# Substitutions in a minibinder against FolD

The starting design is a 94-residue minibinder modelled against bifunctional protein FolD from Candidatus Saccharibacteria. All structures and binding outcomes here are computed; none comes from measurement.

Target sequence: MPTPSLDGRELASFIKQRQARQVRHLRQAHSITPKLLIITPLDASGPINAYVRYKQAYAADILVETEVAPTAETDMPGVIDRANNDPHIHGIIVQLPLNDPSQTDAIVQRISPAKDVDGLSGPQAAYTPATAQAIDWLLAGYNISLDNKQLAIIGRGRLVGAPLERLWRDRGLTVTVCDRQTPNTTEIIAASDVIVTATGQPRLITADMIKTGAVVVDAGTASEGGVIVGDVDPSLRERSDVTLTPEKGGVGPLTIAVMIDHVIQAAQATIKSREE

Starting design: DFIILDDDDDDDTAYTFIEKKKNMYIVYFYYRDEGKRRFKLYYSKSKGNKTVDVSVYEVDKKGKKEKLIKTYRLNLDFLLQIIFDEDDVEKILK

Predicted complex (target, then binder):
Amino acid sequence: MPTPSLDGRELASFIKQRQARQVRHLRQAHSITPKLLIITPLDASGPINAYVRYKQAYAADILVETEVAPTAETDMPGVIDRANNDPHIHGIIVQLPLNDPSQTDAIVQRISPAKDVDGLSGPQAAYTPATAQAIDWLLAGYNISLDNKQLAIIGRGRLVGAPLERLWRDRGLTVTVCDRQTPNTTEIIAASDVIVTATGQPRLITADMIKTGAVVVDAGTASEGGVIVGDVDPSLRERSDVTLTPEKGGVGPLTIAVMIDHVIQAAQATIKSREE
Amino acid sequence: DFIILDDDDDDDTAYTFIEKKKNMYIVYFYYRDEGKRRFKLYYSKSKGNKTVDVSVYEVDKKGKKEKLIKTYRLNLDFLLQIIFDEDDVEKILK
């Protein structure tokens, strides 16, 4: 058979069935409805709105409540403070990017660690960063061992590269991280068994860069003509000797499943608090 | 030979149960949007013990006709750990 695609949609759908059971139990046994607050910038772009709708649709299928709060960036600290103290809100996310990206750390770090379901508020977050965990789950689900492998991360961004580097280094894995300043990126990629790319530069990773048997995870998200495109060039998809995420539905759907999993876990954690 | 992972409930519009056979498990689940889409998941162990083939079918409204959508080769331990909670795994392994 051809090399299988690293399809995150199907893994997410399997996880979703377990999540539906967990939410049903919370509702029936404990009268708890897991609830996610999604704070968005005012005048959010089309792509931002689409990401929000995907999260709402996933949550609705399994009876997780969502609330969308379009909020001026100057008002976000107050909204976060109120949501941190609201016992009916179990998860809080800020849909990035902000209009002023320099505000990002101050705003996301204000989220209570127990409610930071994206895992972006810093080292005190209760949850593994959702995209990094999704990539880790994607590889584990498709039986890709990271032990004794040459691992490369291309891009050190806030949402993917930096959190994944931290996750893998915390597990004792040796990983090489490349950015625009790295002079020998092509040589590093050519030597790598597993490559995760999240640069947002369309078609950066080409077929001639990748050795036989390598695994490539495309976590890049750029917009080109209103269409979301990844970092991988179509030439790589023509190879039969490389394991690769599909053009659509690789990492993204699994990230949503992980984030909702954290919302459910945060809701479950309130059971013990109530009983004590 | 059925393992039921959900209880009956007025509010439950998504449920899962597992039919255990000699060489495979058949997972049935429904989502909230009743009558429009139902999926049956079939998986069978492959040799090598660390991977299993999981075949996904689309099922018609009457539950009689199945159309293969795709087959996935997945890690068995991951499936048990992520798709099922600890209590469910115990039911499956008994």

The binder lies across a largely helical site. From its first helix, F78, I82 and I83 reach a hydrophobic patch formed by target L11, F14, I15, W137 and A140. Its sixth strand sets Y72 and L74 against target Y142, while N75 hydrogen-bonds to target G141 and N143. Elsewhere, binder D6 and D88 form salt bridges with target R21.

Each variant is built on, and compared with, the current lead, meaning the best design so far. Substitutions always refer to the binder and are carried forward only when the lead changes.

## L74Q and F78Y

Bottom line on L74Q with F78Y: much poorer predicted binding. L74, in strand 6, normally rests against target L11, F14 and Y142, and F78, in helix 1, against target L11, W137, A140 and G141. The variant cannot be placed reliably. Both substitutions bring polar groups to a greasy surface, a plausible cause, though this pair cannot apportion the blame.

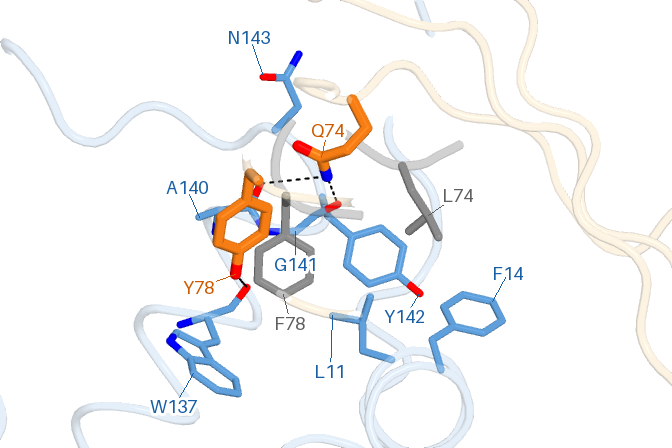
F78Y and L74Q near target L11, F14, W137 and Y142, with old side chains gray, new ones orange and target residues blue. Only one of the repeated predictions is pictured each time, with dashes for its possible hydrogen bonds; the discussion ignores those that don't recur across predictions.

## K50S and N75L

According to the structural model, K50S with N75L decreases binding to the target. Loop residue K50 only grazes target N143, but N75 in strand 6 hydrogen-bonds to it and pairs backbone to backbone with target G141. The variant's placement is uncertain. Leucine cannot form side-chain hydrogen bonds, which may matter, but neither substitution is tested alone.

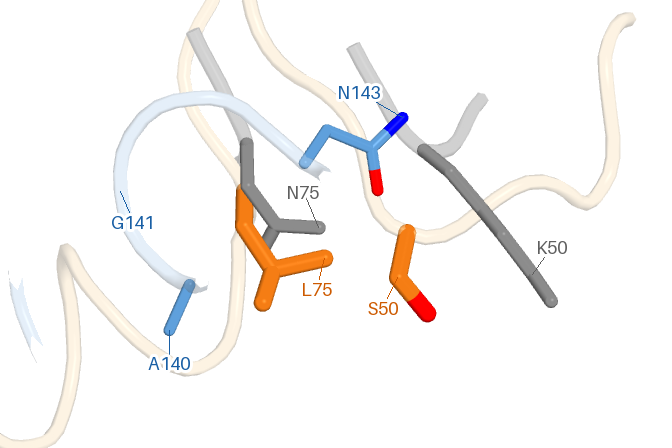
N75L and K50S with target A140, G141 and N143.

## D7Y and F84Q

Introducing D7Y and F84Q leaves predicted affinity about the same. Both positions are in loops. Binder D7 brushes target R24, whereas the tyrosine makes no lasting contact; Q84 lies more fully against target R18 than F84 does. Binder D6 and D11 gain backbone hydrogen bonds to target R24, while Y31 loses its bond to target S13. Gains and losses may simply cancel.

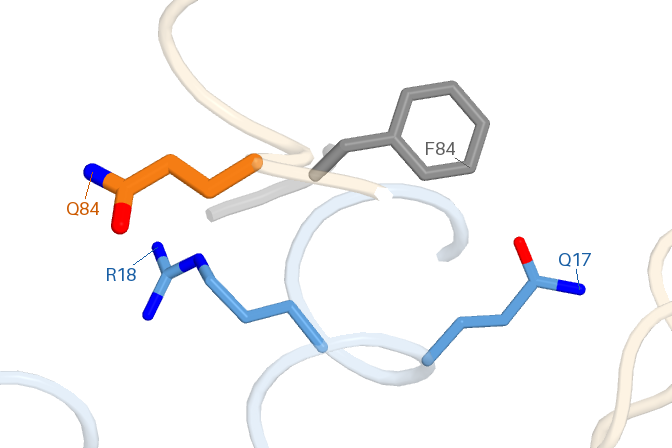
F84Q with target Q17 and R18.

## Y72F and R73K

The predicted affinity of the Y72F, R73K variant comes out far ahead of the current lead's. In strand 6, Y72 contacts target E10 and Y142; F72 keeps these and adds target P4 and F14. Position 73 stays marginal, with lysine skimming target G141 and Y142. Binder K70 gains a salt bridge to target D7 and Y30 a backbone hydrogen bond to target Q17, although L74 loses target L11 and Y142.

Removing the hydroxyl may let the ring settle closer to hydrophobic neighbors, but the credit belongs to the pair. This variant becomes the current lead.

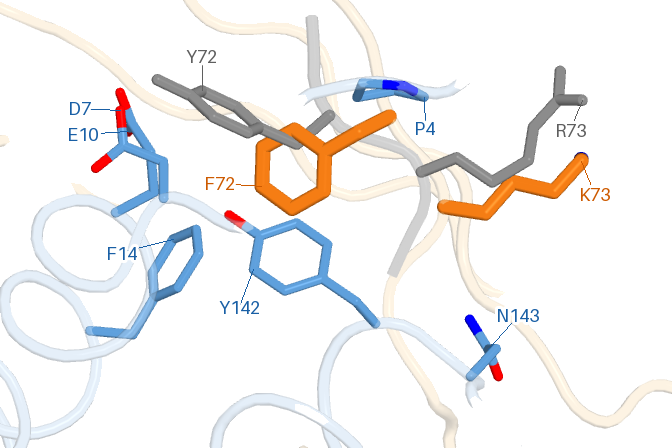
Y72F and R73K with target P4, D7, E10, F14, Y142 and N143.

## I83W

Bottom line on I83W: poorer predicted binding. I83, in helix 1, leans on target F14. Tryptophan keeps that contact and adds hydrogen bonds to target Q17 and, through the backbone, R21. However, binder D6 loses its salt bridge to target R21, and Y30 its bond to target Q17. The bulky ring seems to gain its contacts by disturbing the surrounding fit.

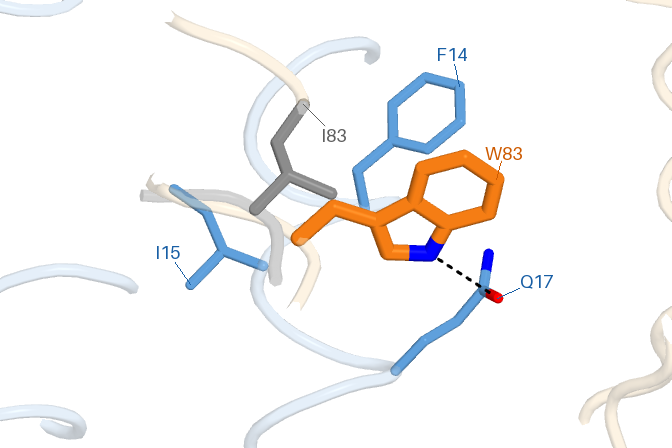
I83W with target F14, I15 and Q17.

## K73L

According to the structural model, K73L leaves binding essentially unaffected. The lysine in strand 6 only skims the target. With leucine, a backbone hydrogen bond to target N143 appears, while binder Y31 loses contact with target Q17. A positive charge at position 73 thus appears dispensable. The current lead keeps K73.

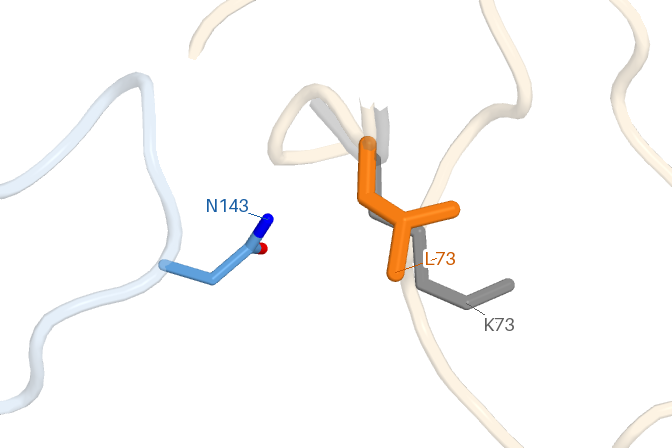
K73L with target N143.

## L41Q

Introducing L41Q decreases predicted affinity. L41, in strand 4, sits against target F14. Glutamine stays there and hydrogen-bonds to target Q17, but binder F29 loses target F14, Y30 loses its bond to target Q17, and the salt bridge from D6 to target R21 breaks. An amide is probably a poorer neighbor than leucine for the aromatic ring, despite the new bond.

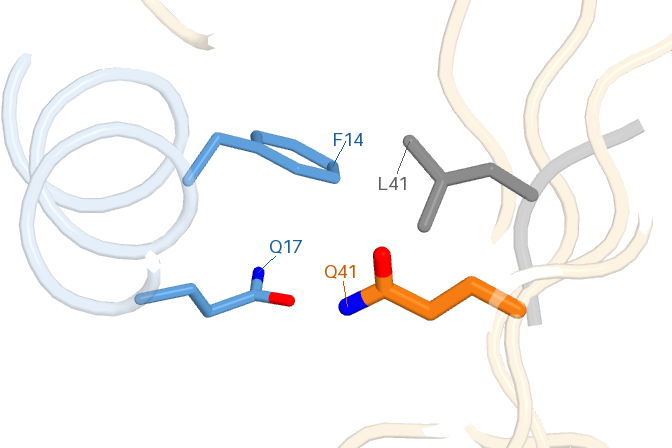
L41Q with target F14 and Q17, the old binder superimposed on the new pose.

## E34Q and L74I

The predicted affinity of the E34Q, L74I variant comes out behind the current lead's. Loop residue E34 has no regular partner, and Q34 just reaches target D61. In strand 6, L74 rests on target G141, whereas I74 only brushes it and target L11. Binder D6, Y30 and Y31 also lose interactions. Isoleucine's branch near the backbone may fit less well, though E34Q could contribute.

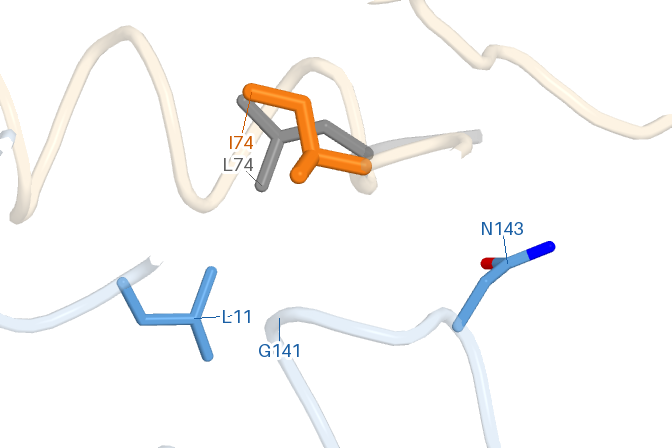
L74I with target L11, G141 and N143.

## R37F

Bottom line on R37F: predicted binding about the same. Neither arginine nor phenylalanine at this strand 4 position holds a consistent contact with the target in this comparison. A hydrophobic ring presumably offers little without a surface to cover. R37 stays.

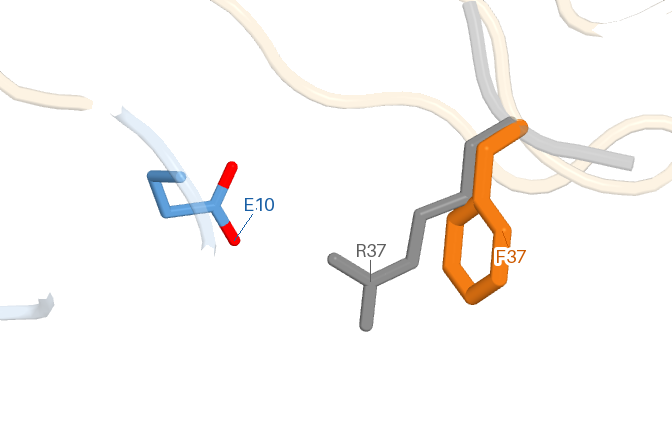
R37F with target E10.

## F29K

According to the structural model, F29K sharply decreases binding. F29, in strand 3, lies against target F14 and Q17; lysine keeps neither contact. Binder L5 and D6 lose interactions with target R21, and Y30 with target Q17. Although binder Y43 now meets target F14, a flexible, charged chain appears unable to replace the ring's flat, nonpolar face.

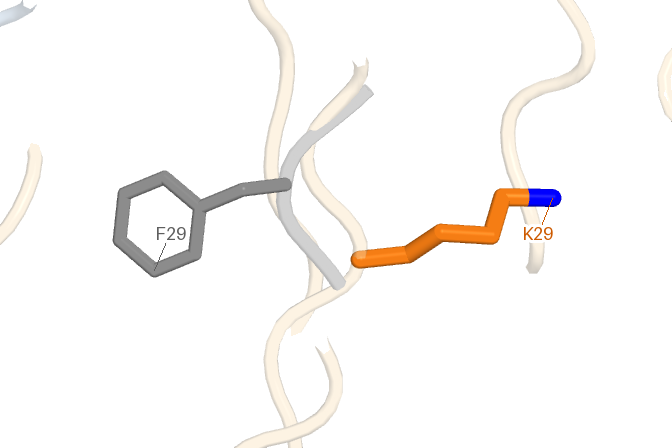
F29K, with the old binder superimposed on the new pose and no target residue near enough to draw.

## F78Y

Introducing F78Y alone greatly decreases predicted affinity. In the current lead, F78 nestles among target L11, I15, W137, A140 and G141. With tyrosine, no dependable arrangement of the complex emerges. The added hydroxyl probably lacks room or a hydrogen-bonding partner in this pocket. F78Y could therefore account for the earlier loss with L74Q, leaving that substitution's own effect unknown.

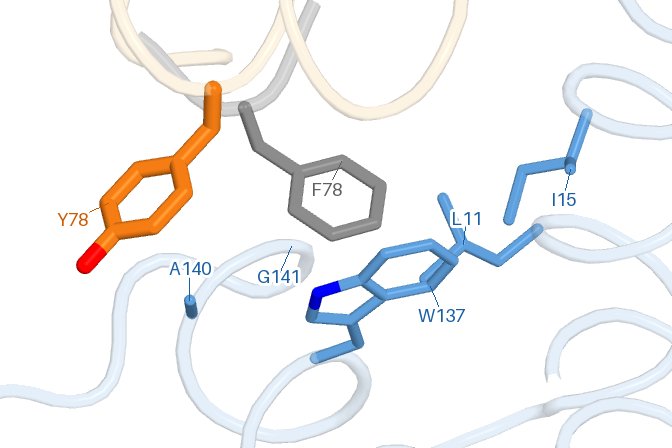
F78Y with target L11, I15, W137, A140 and G141.

## F78L

The predicted affinity of the F78L variant comes out far behind the current lead's. Leucine retains target W137, A140 and G141 but no longer reaches L11 or I15, and binder I82 also loses target I15. Binder L74 picks up target L11 and F14 without rescuing the result. Together with F78Y, this suggests that the pocket needs both phenylalanine's size and its nonpolar character.

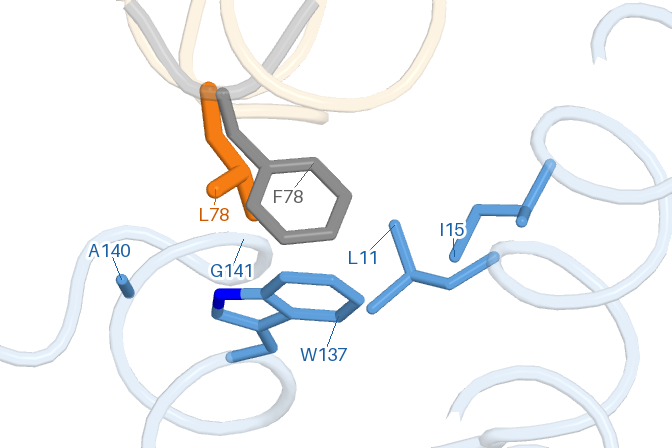
F78L with target L11, I15, W137, A140 and G141.

## Y15E

Bottom line on Y15E: predicted binding essentially unaffected. Tyrosine and glutamate at this strand 2 position both make only glancing contact with target Q17. Tolerance of so large a chemical change suggests that the side chain contributes little to the interface. Y15 stays.

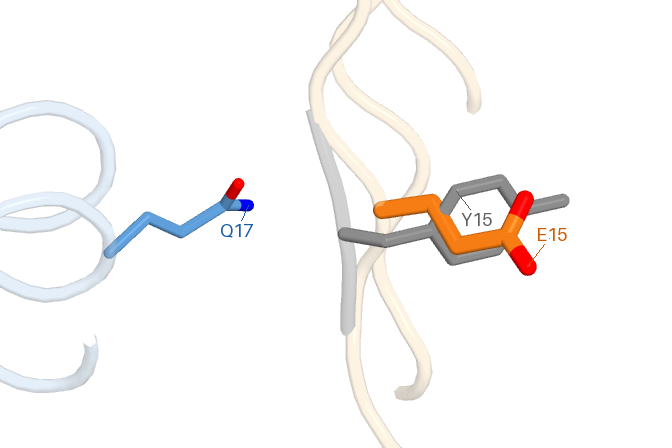
Y15E with target Q17.

## F29K and R32K

According to the structural model, F29K with R32K greatly decreases binding. Position 29 again loses target F14 and Q17, and binder Y30 and Y31 also lose interactions with target Q17. Loop position 32 has no persistent contact as either residue. Since F29K alone causes a large loss, it is the likely cause here too.

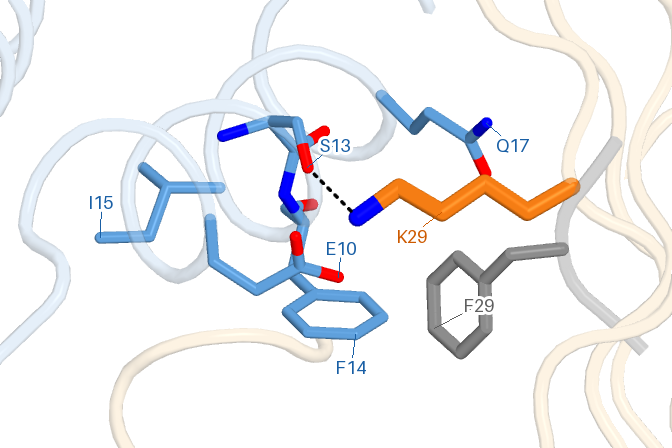
F29K with target E10, S13, F14, I15 and Q17.

## A14M

Introducing A14M increases predicted affinity. Binder A14, in strand 2, hardly reaches target Q17, whereas methionine lies against it, with no other contact changes evident. The longer, flexible side chain probably fills spare space along the glutamine without displacing its neighbors. This variant becomes the current lead.

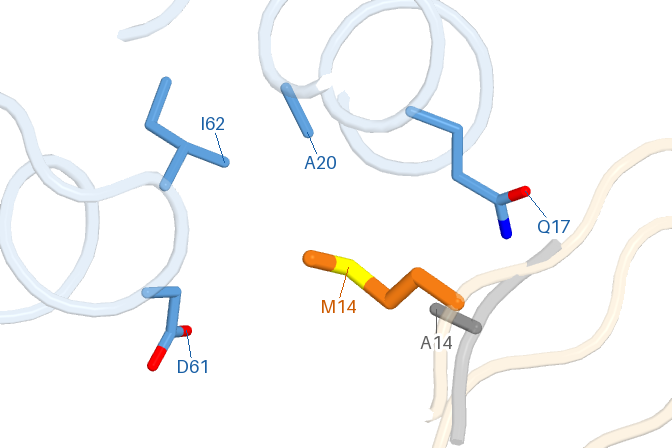
A14M with target Q17, A20, D61 and I62.

## I82V and D85L

The predicted affinity of the I82V, D85L variant comes out behind the current lead's. In helix 1, valine preserves isoleucine's contacts with target I15 and W137 and its backbone hydrogen bond to target R18. Loop residue D85 contacts target R18 and hydrogen-bonds to target Q22; leucine touches both but cannot make that bond. Binder D6 and T16 also lose polar links to target R21. These losses may explain the decline, but the substitutions are not separated.

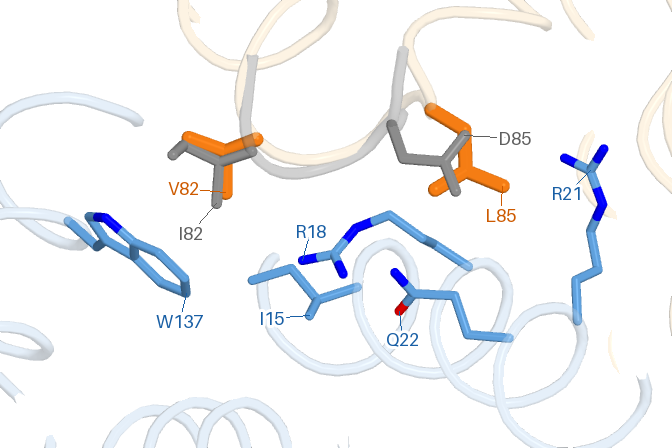
I82V and D85L with target I15, R18, R21, Q22 and W137.

## Y31I and I82V

Bottom line on Y31I with I82V: poorer predicted binding. In strand 3, Y31 rests against target S13, while isoleucine meets target Q17 instead. V82 again keeps the partners of I82, so the contacts offer no clear explanation. Both variants containing the smaller valine fall behind, which casts suspicion on it without isolating its effect.

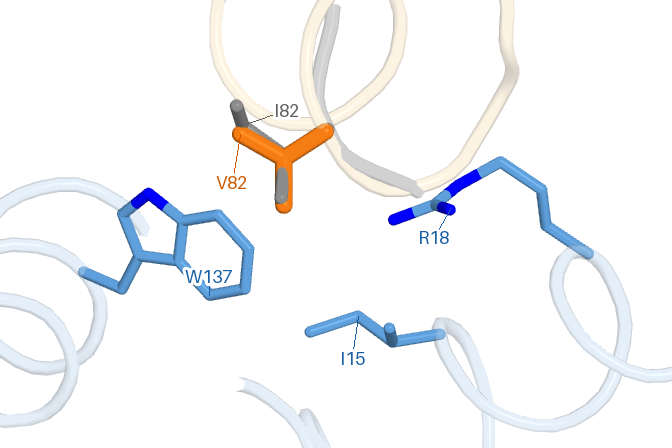
I82V with target I15, R18 and W137.

## The resulting design

The best design overall carries A14M, Y72F and R73K. Its interface is modelled with confidence, and its predicted binding is far better than the starting design's.

Final design: DFIILDDDDDDDTMYTFIEKKKNMYIVYFYYRDEGKRRFKLYYSKSKGNKTVDVSVYEVDKKGKKEKLIKTFKLNLDFLLQIIFDEDDVEKILK

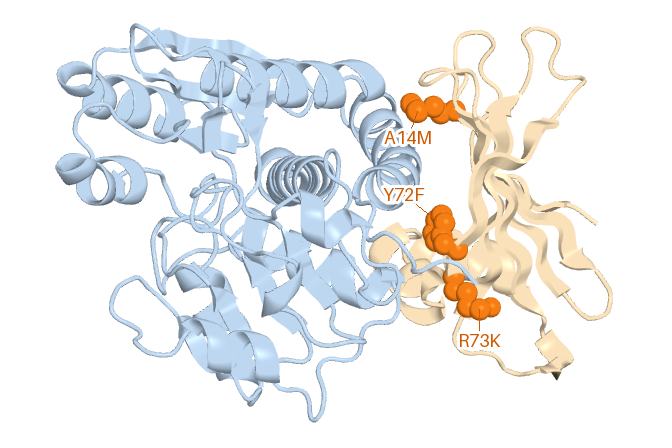
The final complex, with the target pale blue, the binder pale orange and side chains that differ from the start as orange spheres.

## What this target wants from a binder

The predictions favor a well-fitted hydrophobic center. Binder position 78 needs phenylalanine against target L11, I15 and W137; tyrosine and leucine both fare much worse. Around target F14, the preferred binder residues are aromatic F29 and aliphatic L41 and I83. Methionine at binder position 14 improves the modelled fit against target Q17. F72 is favored in combination with K73, while L74 and I82 are reasonable to retain, although changes there were tested only in pairs.

Polar contacts surround this center in the final model. Binder N75 bonds to target G141 and N143, Y30 through a backbone hydrogen bond to target Q17, and D85 to target Q22. Binder D6 and D88 pair with target R21, and K70 with target D7 and E10. Binder positions 15, 37 and 73 tolerate the replacements tried.

The predictions argue against adding charge or polar groups to the hydrophobic center, shrinking position 78, or putting a bulky ring at position 83. They also show that a new hydrogen bond can accompany weaker predicted binding when established contacts with target Q17 and R21 are lost.